Tuning a minibinder against a Chryseobacterium DUF4890 protein

The target is a DUF4890 domain-containing protein from Chryseobacterium sp. CH21: MSCSGDKKKGIDYNKFKTEVKLTAEQEKSFNEITAKYQQLQEQNFQAAKAQGGNMDRVALGIKNEELRAQQSIEMATVLDAPQMEKFNKFIDEIPEKDRDMTMHC

The starting binder is a 90-residue minibinder: SKEEEKQAYKKFLQNLLIALKLIKKSLKKKKKRFLNDSDLDGDDGDDDDDDDDDDERRRRRKRYVKLLEEAIDNIEQQIENVEEELKALS

Co-folded model of the target and the binder:
Amino acid sequence: MSCSGDKKKGIDYNKFKTEVKLTAEQEKSFNEITAKYQQLQEQNFQAAKAQGGNMDRVALGIKNEELRAQQSIEMATVLDAPQMEKFNKFIDEIPEKDRDMTMHC
Amino acid sequence: SKEEEKQAYKKFLQNLLIALKLIKKSLKKKKKRFLNDSDLDGDDGDDDDDDDDDDERRRRRKRYVKLLEEAIDNIEQQIENVEEELKALS
């Protein structure tokens, strides 16, 4: 089984995990953290969508940048310094519109 | 041991500091784009002939710059807190 039946918007971290070797324990924690923040990002998107009319995408983007800061704080408890630098670079290089990627398969 | 725990905590703080500085750089880059984007507000009001939309664009730009400044200030405070904690551990 290459992916779940439920599709969720979010960043595809498989490319990062291919480039950076994580221990089994690091990968478990990484997956828990990324899933948490993808859910929070989805909640921000749904809240913005529910207000109706024109979605304020700039305000949404700023809120999601704050979530990335919180995510990086949690990732620092799991990743070593070189891994953390690569993680932050990986996120920073993704265009904002592509951060709502479909589930990978 | 307590010395091993202290060194692990220092490494954690050093990793956190790196992450916070990269995020601050990203936020400053976004703020700079809003300040320098002529499509948003490069004009000093030279287009006053069509200008009710221009006033709304200026107000939105100011609001977004303010939101970015608040996010940057929050990150800077976190950086300062981490730097103080690292200094106390040295």

The site is mostly helical. It mixes nonpolar target residues, such as V58, I62, A69, I73 and A76, with acidic ones, including D56, E65, E66, D92 and E96. The binder lays its first helix along this surface, from F12 to F34, while its second helix adds contacts from Y64 to A71.

Every structure and binding outcome here is computed, and nothing has been measured. Mutations are all in the binder, and each variant is built on the current lead, the best design so far.

Is the N15D and S26E variant better, worse or the same as the starting design? Worse, by prediction. Binder N15 rests on target A81 and S26 grazes target E65, but the variant has no reliable pose. Adding negative charge beside an acidic surface may be the trouble, though neither mutation can be singled out.

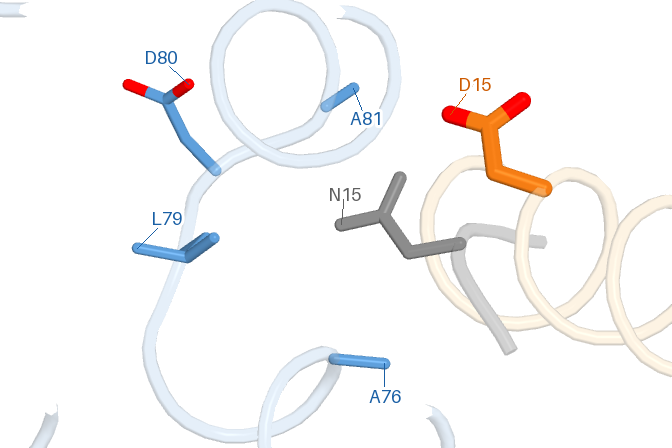
N15D near target A76, L79, D80 and A81, with the old side chain gray, the new one orange and target residues blue. Dashes in these pictures mark polar contacts in a single prediction; a bond that most other predictions lack is treated as absent in the text.

Is S26N likely to strengthen binding? No, it is probably neutral. The serine's faint contact with target E65 gives way to an equally faint one with D92, and binder A71 leaves target E66. Neither small polar side chain seems to contribute much, and the starting design stays.

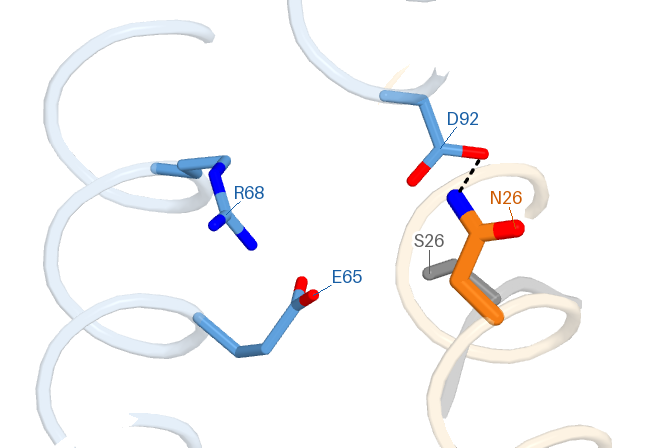
S26N beside target E65, R68 and D92.

What is the expected outcome of F12Y with L68E? Probably diminished binding. In the current lead, F12 lies against target A76 and T77, and L68 against target I62. The variant cannot be placed with confidence. Both mutations bring polar groups to nonpolar contacts, so either could be responsible.

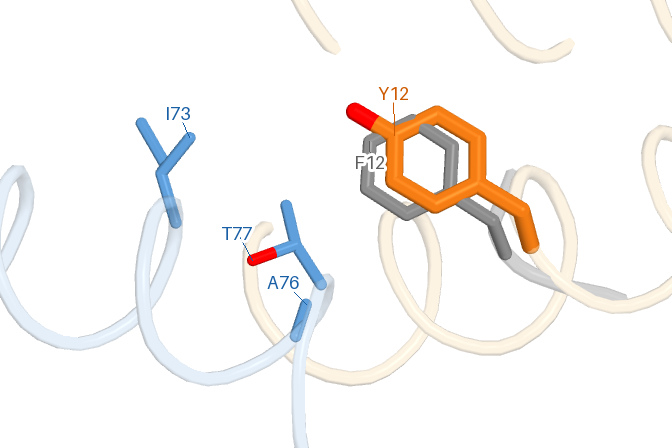
F12Y with target I73, A76 and T77.

Could I23N with Y64K give the binder a tighter hold? No, the predicted hold stays similar. N23 keeps the isoleucine's contact with target A69 and also leans on E65, hydrogen bonding to its backbone. K64 still touches target V58 but gives up the tyrosine's contact and hydrogen bond with D56.

The pose shifts too. Binder K25 pairs with target D92 and binder L68 reaches V58, while binder N15, L20 and A71 lose their partners. The gains and losses appear to cancel, and neither mutation is kept.

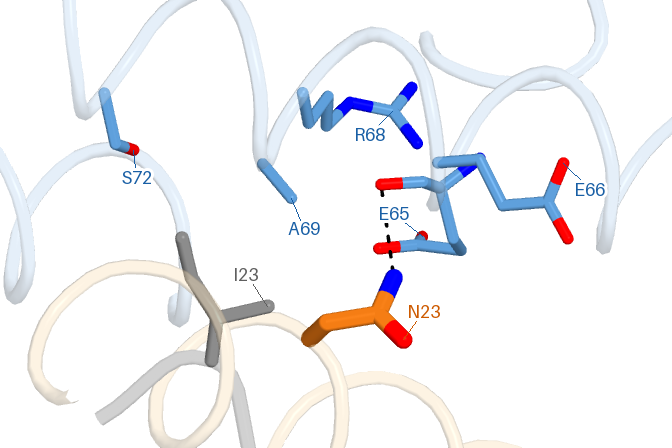
I23N among target E65, E66, R68, A69 and S72.

How does L16F with L27V stack up against the current lead? It is predicted to fall behind. L16 normally meets target I73 and L27 meets target E65, and with both replaced no dependable pose emerges. The ring might crowd its neighbors, or the shorter valine might leave a gap.

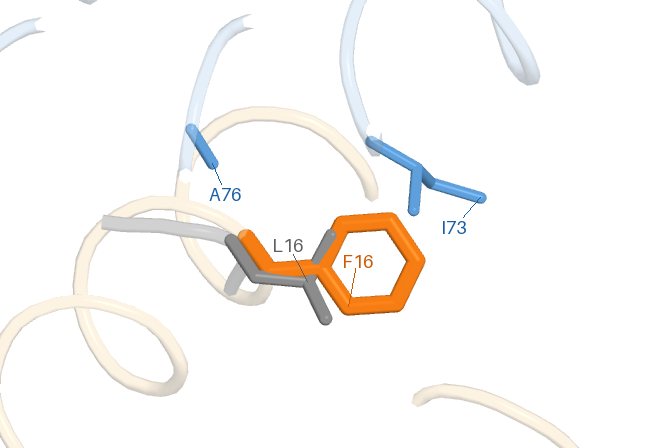
L16F near target I73 and A76, with the variant laid onto the earlier design's pose.

Which binds more strongly, the variant with I23W and L67A or the current lead? The current lead, in the prediction. I23 sits against target A69 and L67 against target I62, whereas the variant's placement is uncertain. Tryptophan may be too bulky and alanine too small, but the pair does not separate these explanations.

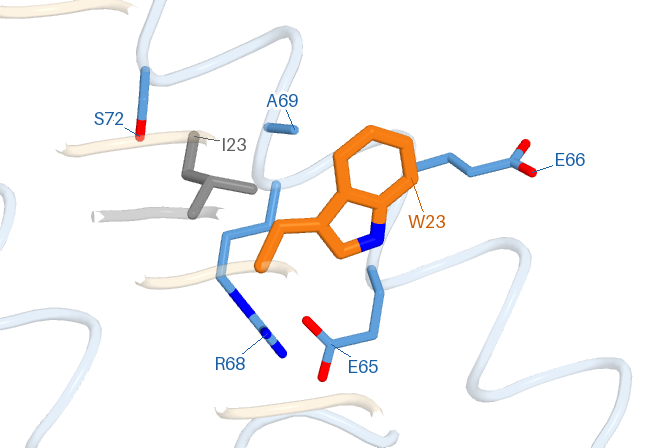
I23W with target E65, E66, R68, A69 and S72.

Does Y64R come out better, worse or the same? About the same in predicted binding. The tyrosine's hydrogen bond to target D56 becomes a salt bridge, and the arginine still lies against V58. Both side chains offer a nonpolar stretch with a polar tip, which may be why they can trade places. Y64 stays.

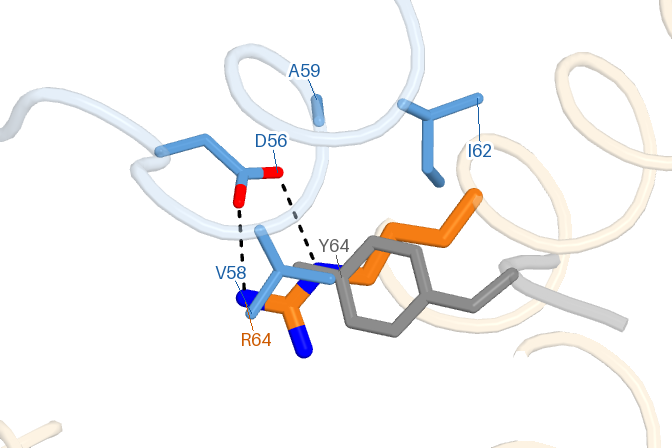
Y64R beside target D56, V58, A59 and I62.

Should we expect F34Y to strengthen binding? No, it probably weakens it. F34 rests on target V58, and with tyrosine there the complex has no trustworthy pose. The only addition is a hydroxyl, which may be awkward to fit or to shield from water at this nonpolar contact.

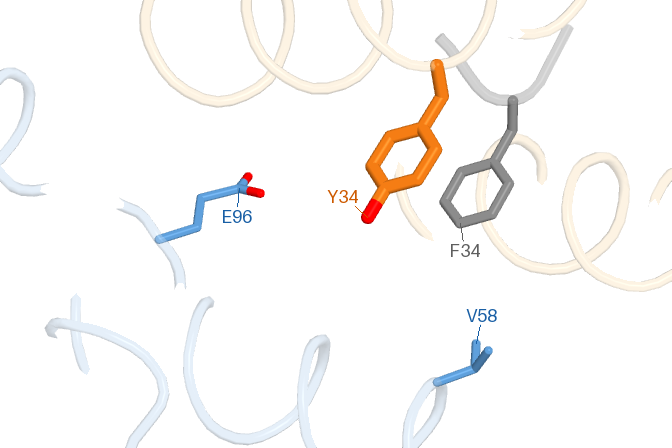
F34Y with target V58 and E96.

What should come of F12I with L27E? Probably reduced binding. The first removes the ring covering target A76 and T77, and the second puts an acid where leucine touches the acidic target E65. No convincing pose results. Lost packing and charge repulsion are both plausible causes.

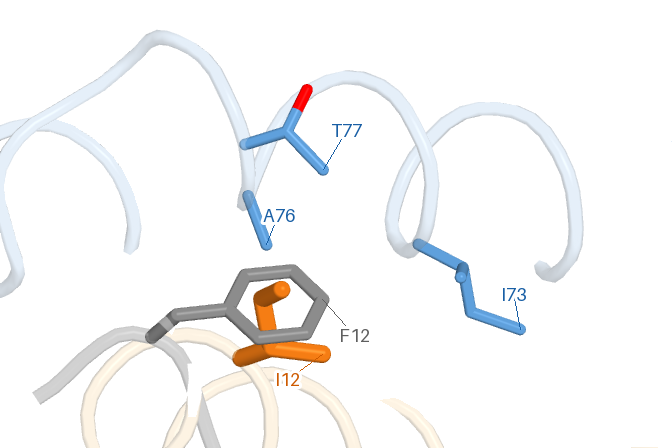
F12I near target I73, A76 and T77.

Might L27H tighten the binder's hold? No, a looser hold is predicted. Leucine lies against target E65, and the histidine variant finds no reliable placement. A glutamate has a short hydrocarbon stem beneath its charge, so this spot may suit a nonpolar partner better than its acidity suggests.

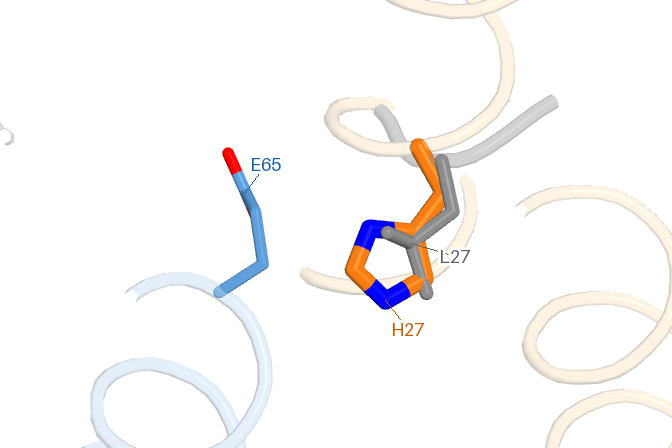
L27H beside target E65.

Where does I23N with L27F stand against the current lead? Ahead of it in predicted binding. F27 spreads over target E65, E66 and A69, where leucine reached only E65. N23 stays against target A69 and adds a hydrogen bond to its backbone, while binder K30 comes away from target E65.

The broad ring and the backbone bond are both plausible gains. I23N made no net difference alongside Y64K, which hints at F27, but the credit belongs to the pair. This variant becomes the current lead.

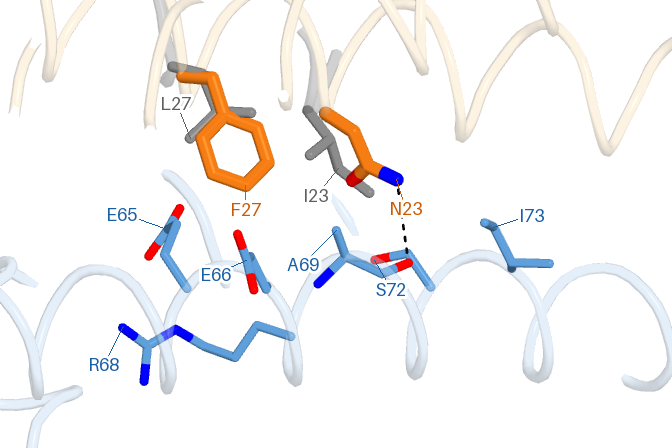
I23N and L27F with target E65, E66, R68, A69, S72 and I73.

Which ranks higher for binding, N15L or the current lead? The current lead is predicted to bind more strongly. Its N15 now hydrogen bonds to the backbone of target L79, in a loop, as well as touching A81. Leucine is similar in size but cannot make that bond, which may explain why the variant lacks a dependable pose.

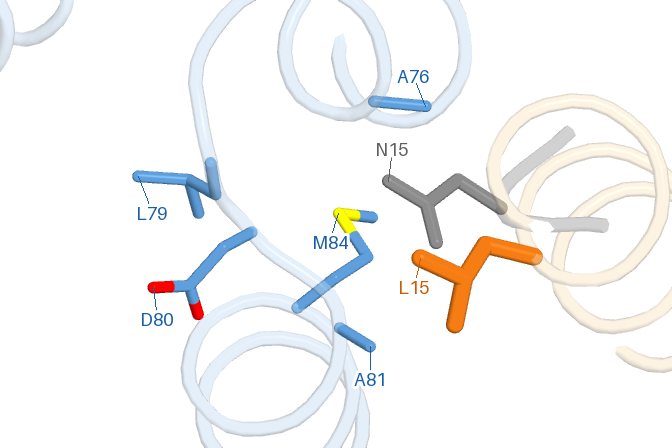
N15L near target A76, L79, D80, A81 and M84.

Is N15D by itself better, worse or the same? Far worse, by prediction, and without a reliable pose. Aspartate has almost the shape of asparagine, but it cannot donate a hydrogen bond to the backbone of target L79, and it brings negative charge near target D80. This suggests that N15D could have been enough to account for its earlier result with S26E.

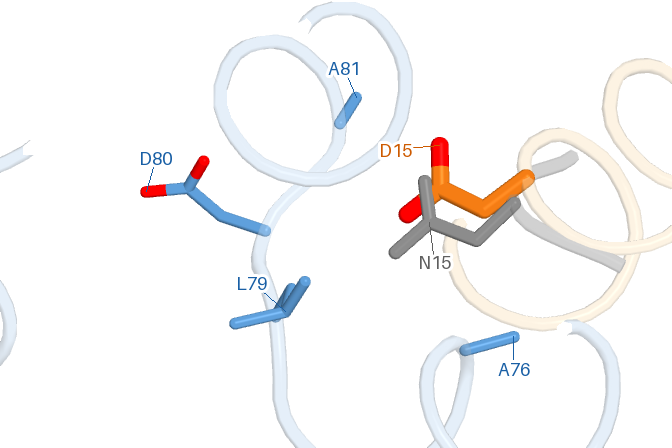
N15D near target A76, L79, D80 and A81, with the variant laid onto the earlier design's pose.

Is K30M likely to make binding stronger? Yes, the predicted gain is large. The lysine touches target I62 and forms a salt bridge with E96. Methionine gives up that bridge, keeps I62 and adds E65, while binder S26 gains a hydrogen bond to target R68.

An exposed salt bridge often earns little, because water serves both charges well. A flexible, uncharged chain that covers I62 and the stem of E65 seems to be worth more here. K30M joins the current lead.

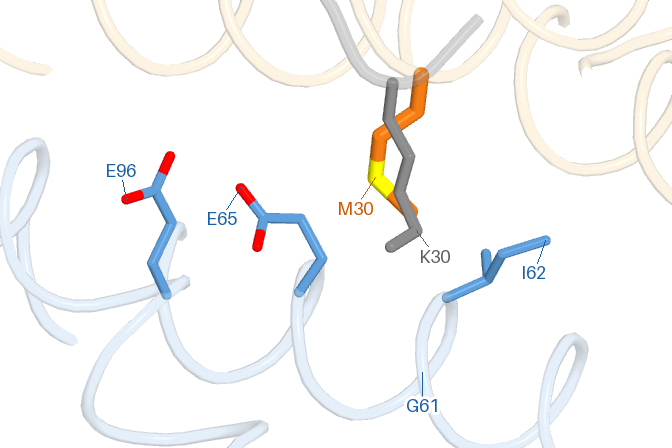
K30M among target G61, I62, E65 and E96.

What is the likely effect of S26R? Probably unchanged binding. The serine now hydrogen bonds to target E65 and R68. Arginine reaches elsewhere, bonding to the side chain and backbone of target N88 and forming a salt bridge with D92. One set of polar contacts seems simply to replace another, and S26 stays.

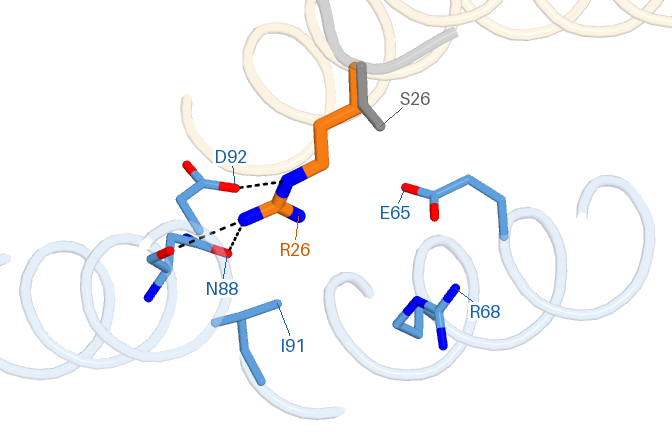
S26R with target E65, R68, N88, I91 and D92.

Could N15H give a firmer hold? No, the hold is predicted to loosen. Histidine keeps the hydrogen bond to the backbone of target L79, adds one to that of A81, and touches D80 and A81. However, it loses the asparagine's contact with target A76, and binder S26 loses its bond to target R68. Donating a hydrogen bond is apparently not enough, and the compact amide may just fit better.

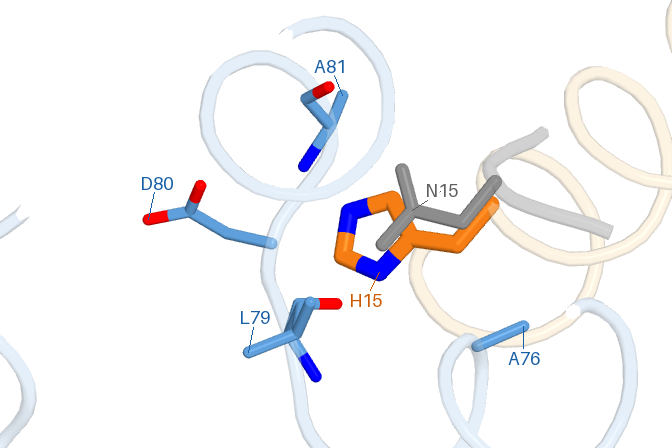
N15H beside target A76, L79, D80 and A81.

How does F27H compare with the current lead? It falls behind in predicted binding. Histidine lies on target E65 and E66 as phenylalanine does, and even hydrogen bonds to E66. Binder N15 also gains a bond to the backbone of target A81, and binder F34 reaches target I62. These contacts do not explain the decline, but histidine has now lost to both leucine and phenylalanine here, suggesting a preference for nonpolar bulk.

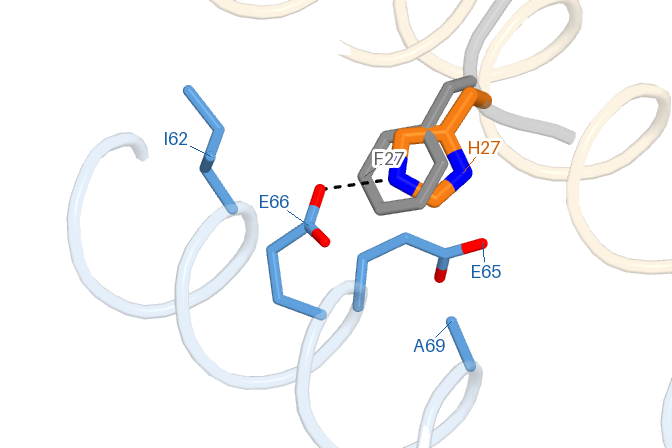
F27H with target I62, E65, E66 and A69.

Which binds more strongly, L16M with F34T or the current lead? Neither, as the predictions look equivalent. M16 only brushes target I73 and A76, where leucine sat against I73, and T34 has no lasting contact to replace the ring on target V58. So F34 seems dispensable in this design, and the earlier F34Y result may reflect a poorly tolerated hydroxyl on the ring more than a lost anchor. Neither mutation is kept.

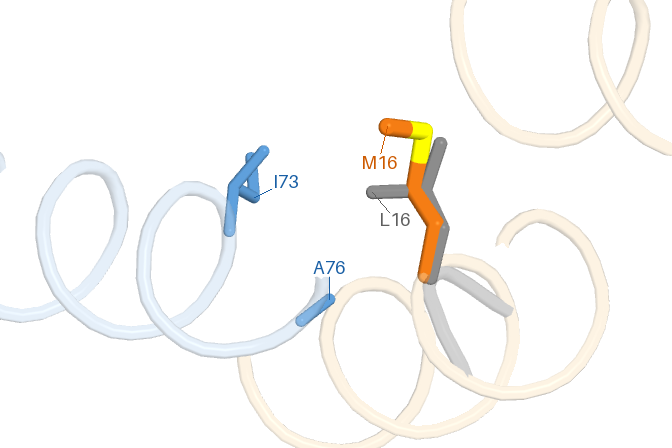
L16M near target I73 and A76.

Is L22H better, worse or the same? Better, according to the prediction. Leucine touches target N88, and histidine keeps that contact while also resting on D92 and hydrogen bonding to it. Binder L16 gains target A76 and binder I18 gains M84, although binder S26 loses its bond to target E65. A polar ring plausibly suits these polar neighbors better than leucine does, and L22H is carried forward.

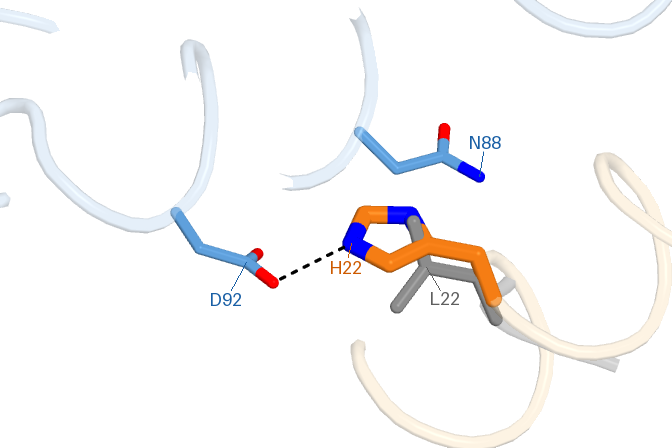
L22H beside target N88 and D92.

The best design overall carries L22H, I23N, L27F and K30M. It has a confidently modelled interface and is predicted to bind far better than the starting design.

Its sequence is: SKEEEKQAYKKFLQNLLIALKHNKKSFKKMKKRFLNDSDLDGDDGDDDDDDDDDDERRRRRKRYVKLLEEAIDNIEQQIENVEEELKALS

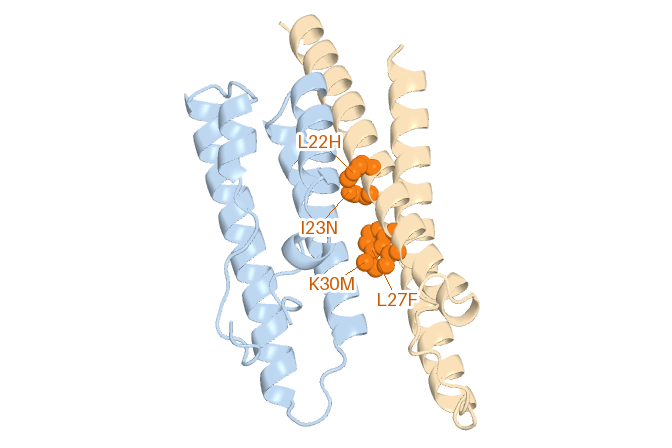
The final complex, with the target pale blue, the binder pale orange and the side chains that differ from the start as orange spheres.

So what does this target want? The predictions favor a long binder helix with nonpolar side chains on the patch around target I62, E65, E66 and A69. That means a broad ring at binder position 27 and an uncharged chain such as methionine at 30, even at the cost of a salt bridge. They also favor well-placed hydrogen bond donors: asparagine at 15 for the loop backbone at target L79, histidine at 22 for target D92 and, in company with F27, asparagine at 23 for the backbone of target A69.

Binder F12, L16 and L20 cover the target's I73 to T77 stretch, and binder L68 meets target I62. Keeping these nonpolar is the cautious choice, though none was changed alone. There is more freedom at binder position 26, which accepts asparagine or arginine, and at 64, where arginine can stand in for tyrosine.

The predictions argue against aspartate, leucine or histidine at binder position 15, histidine at 27 and tyrosine at 34, and they give no support to adding acids at this interface. An extra hydrogen bond or salt bridge is no guarantee of a predicted gain, and it seems to help only when the rest of the side chain suits its surroundings.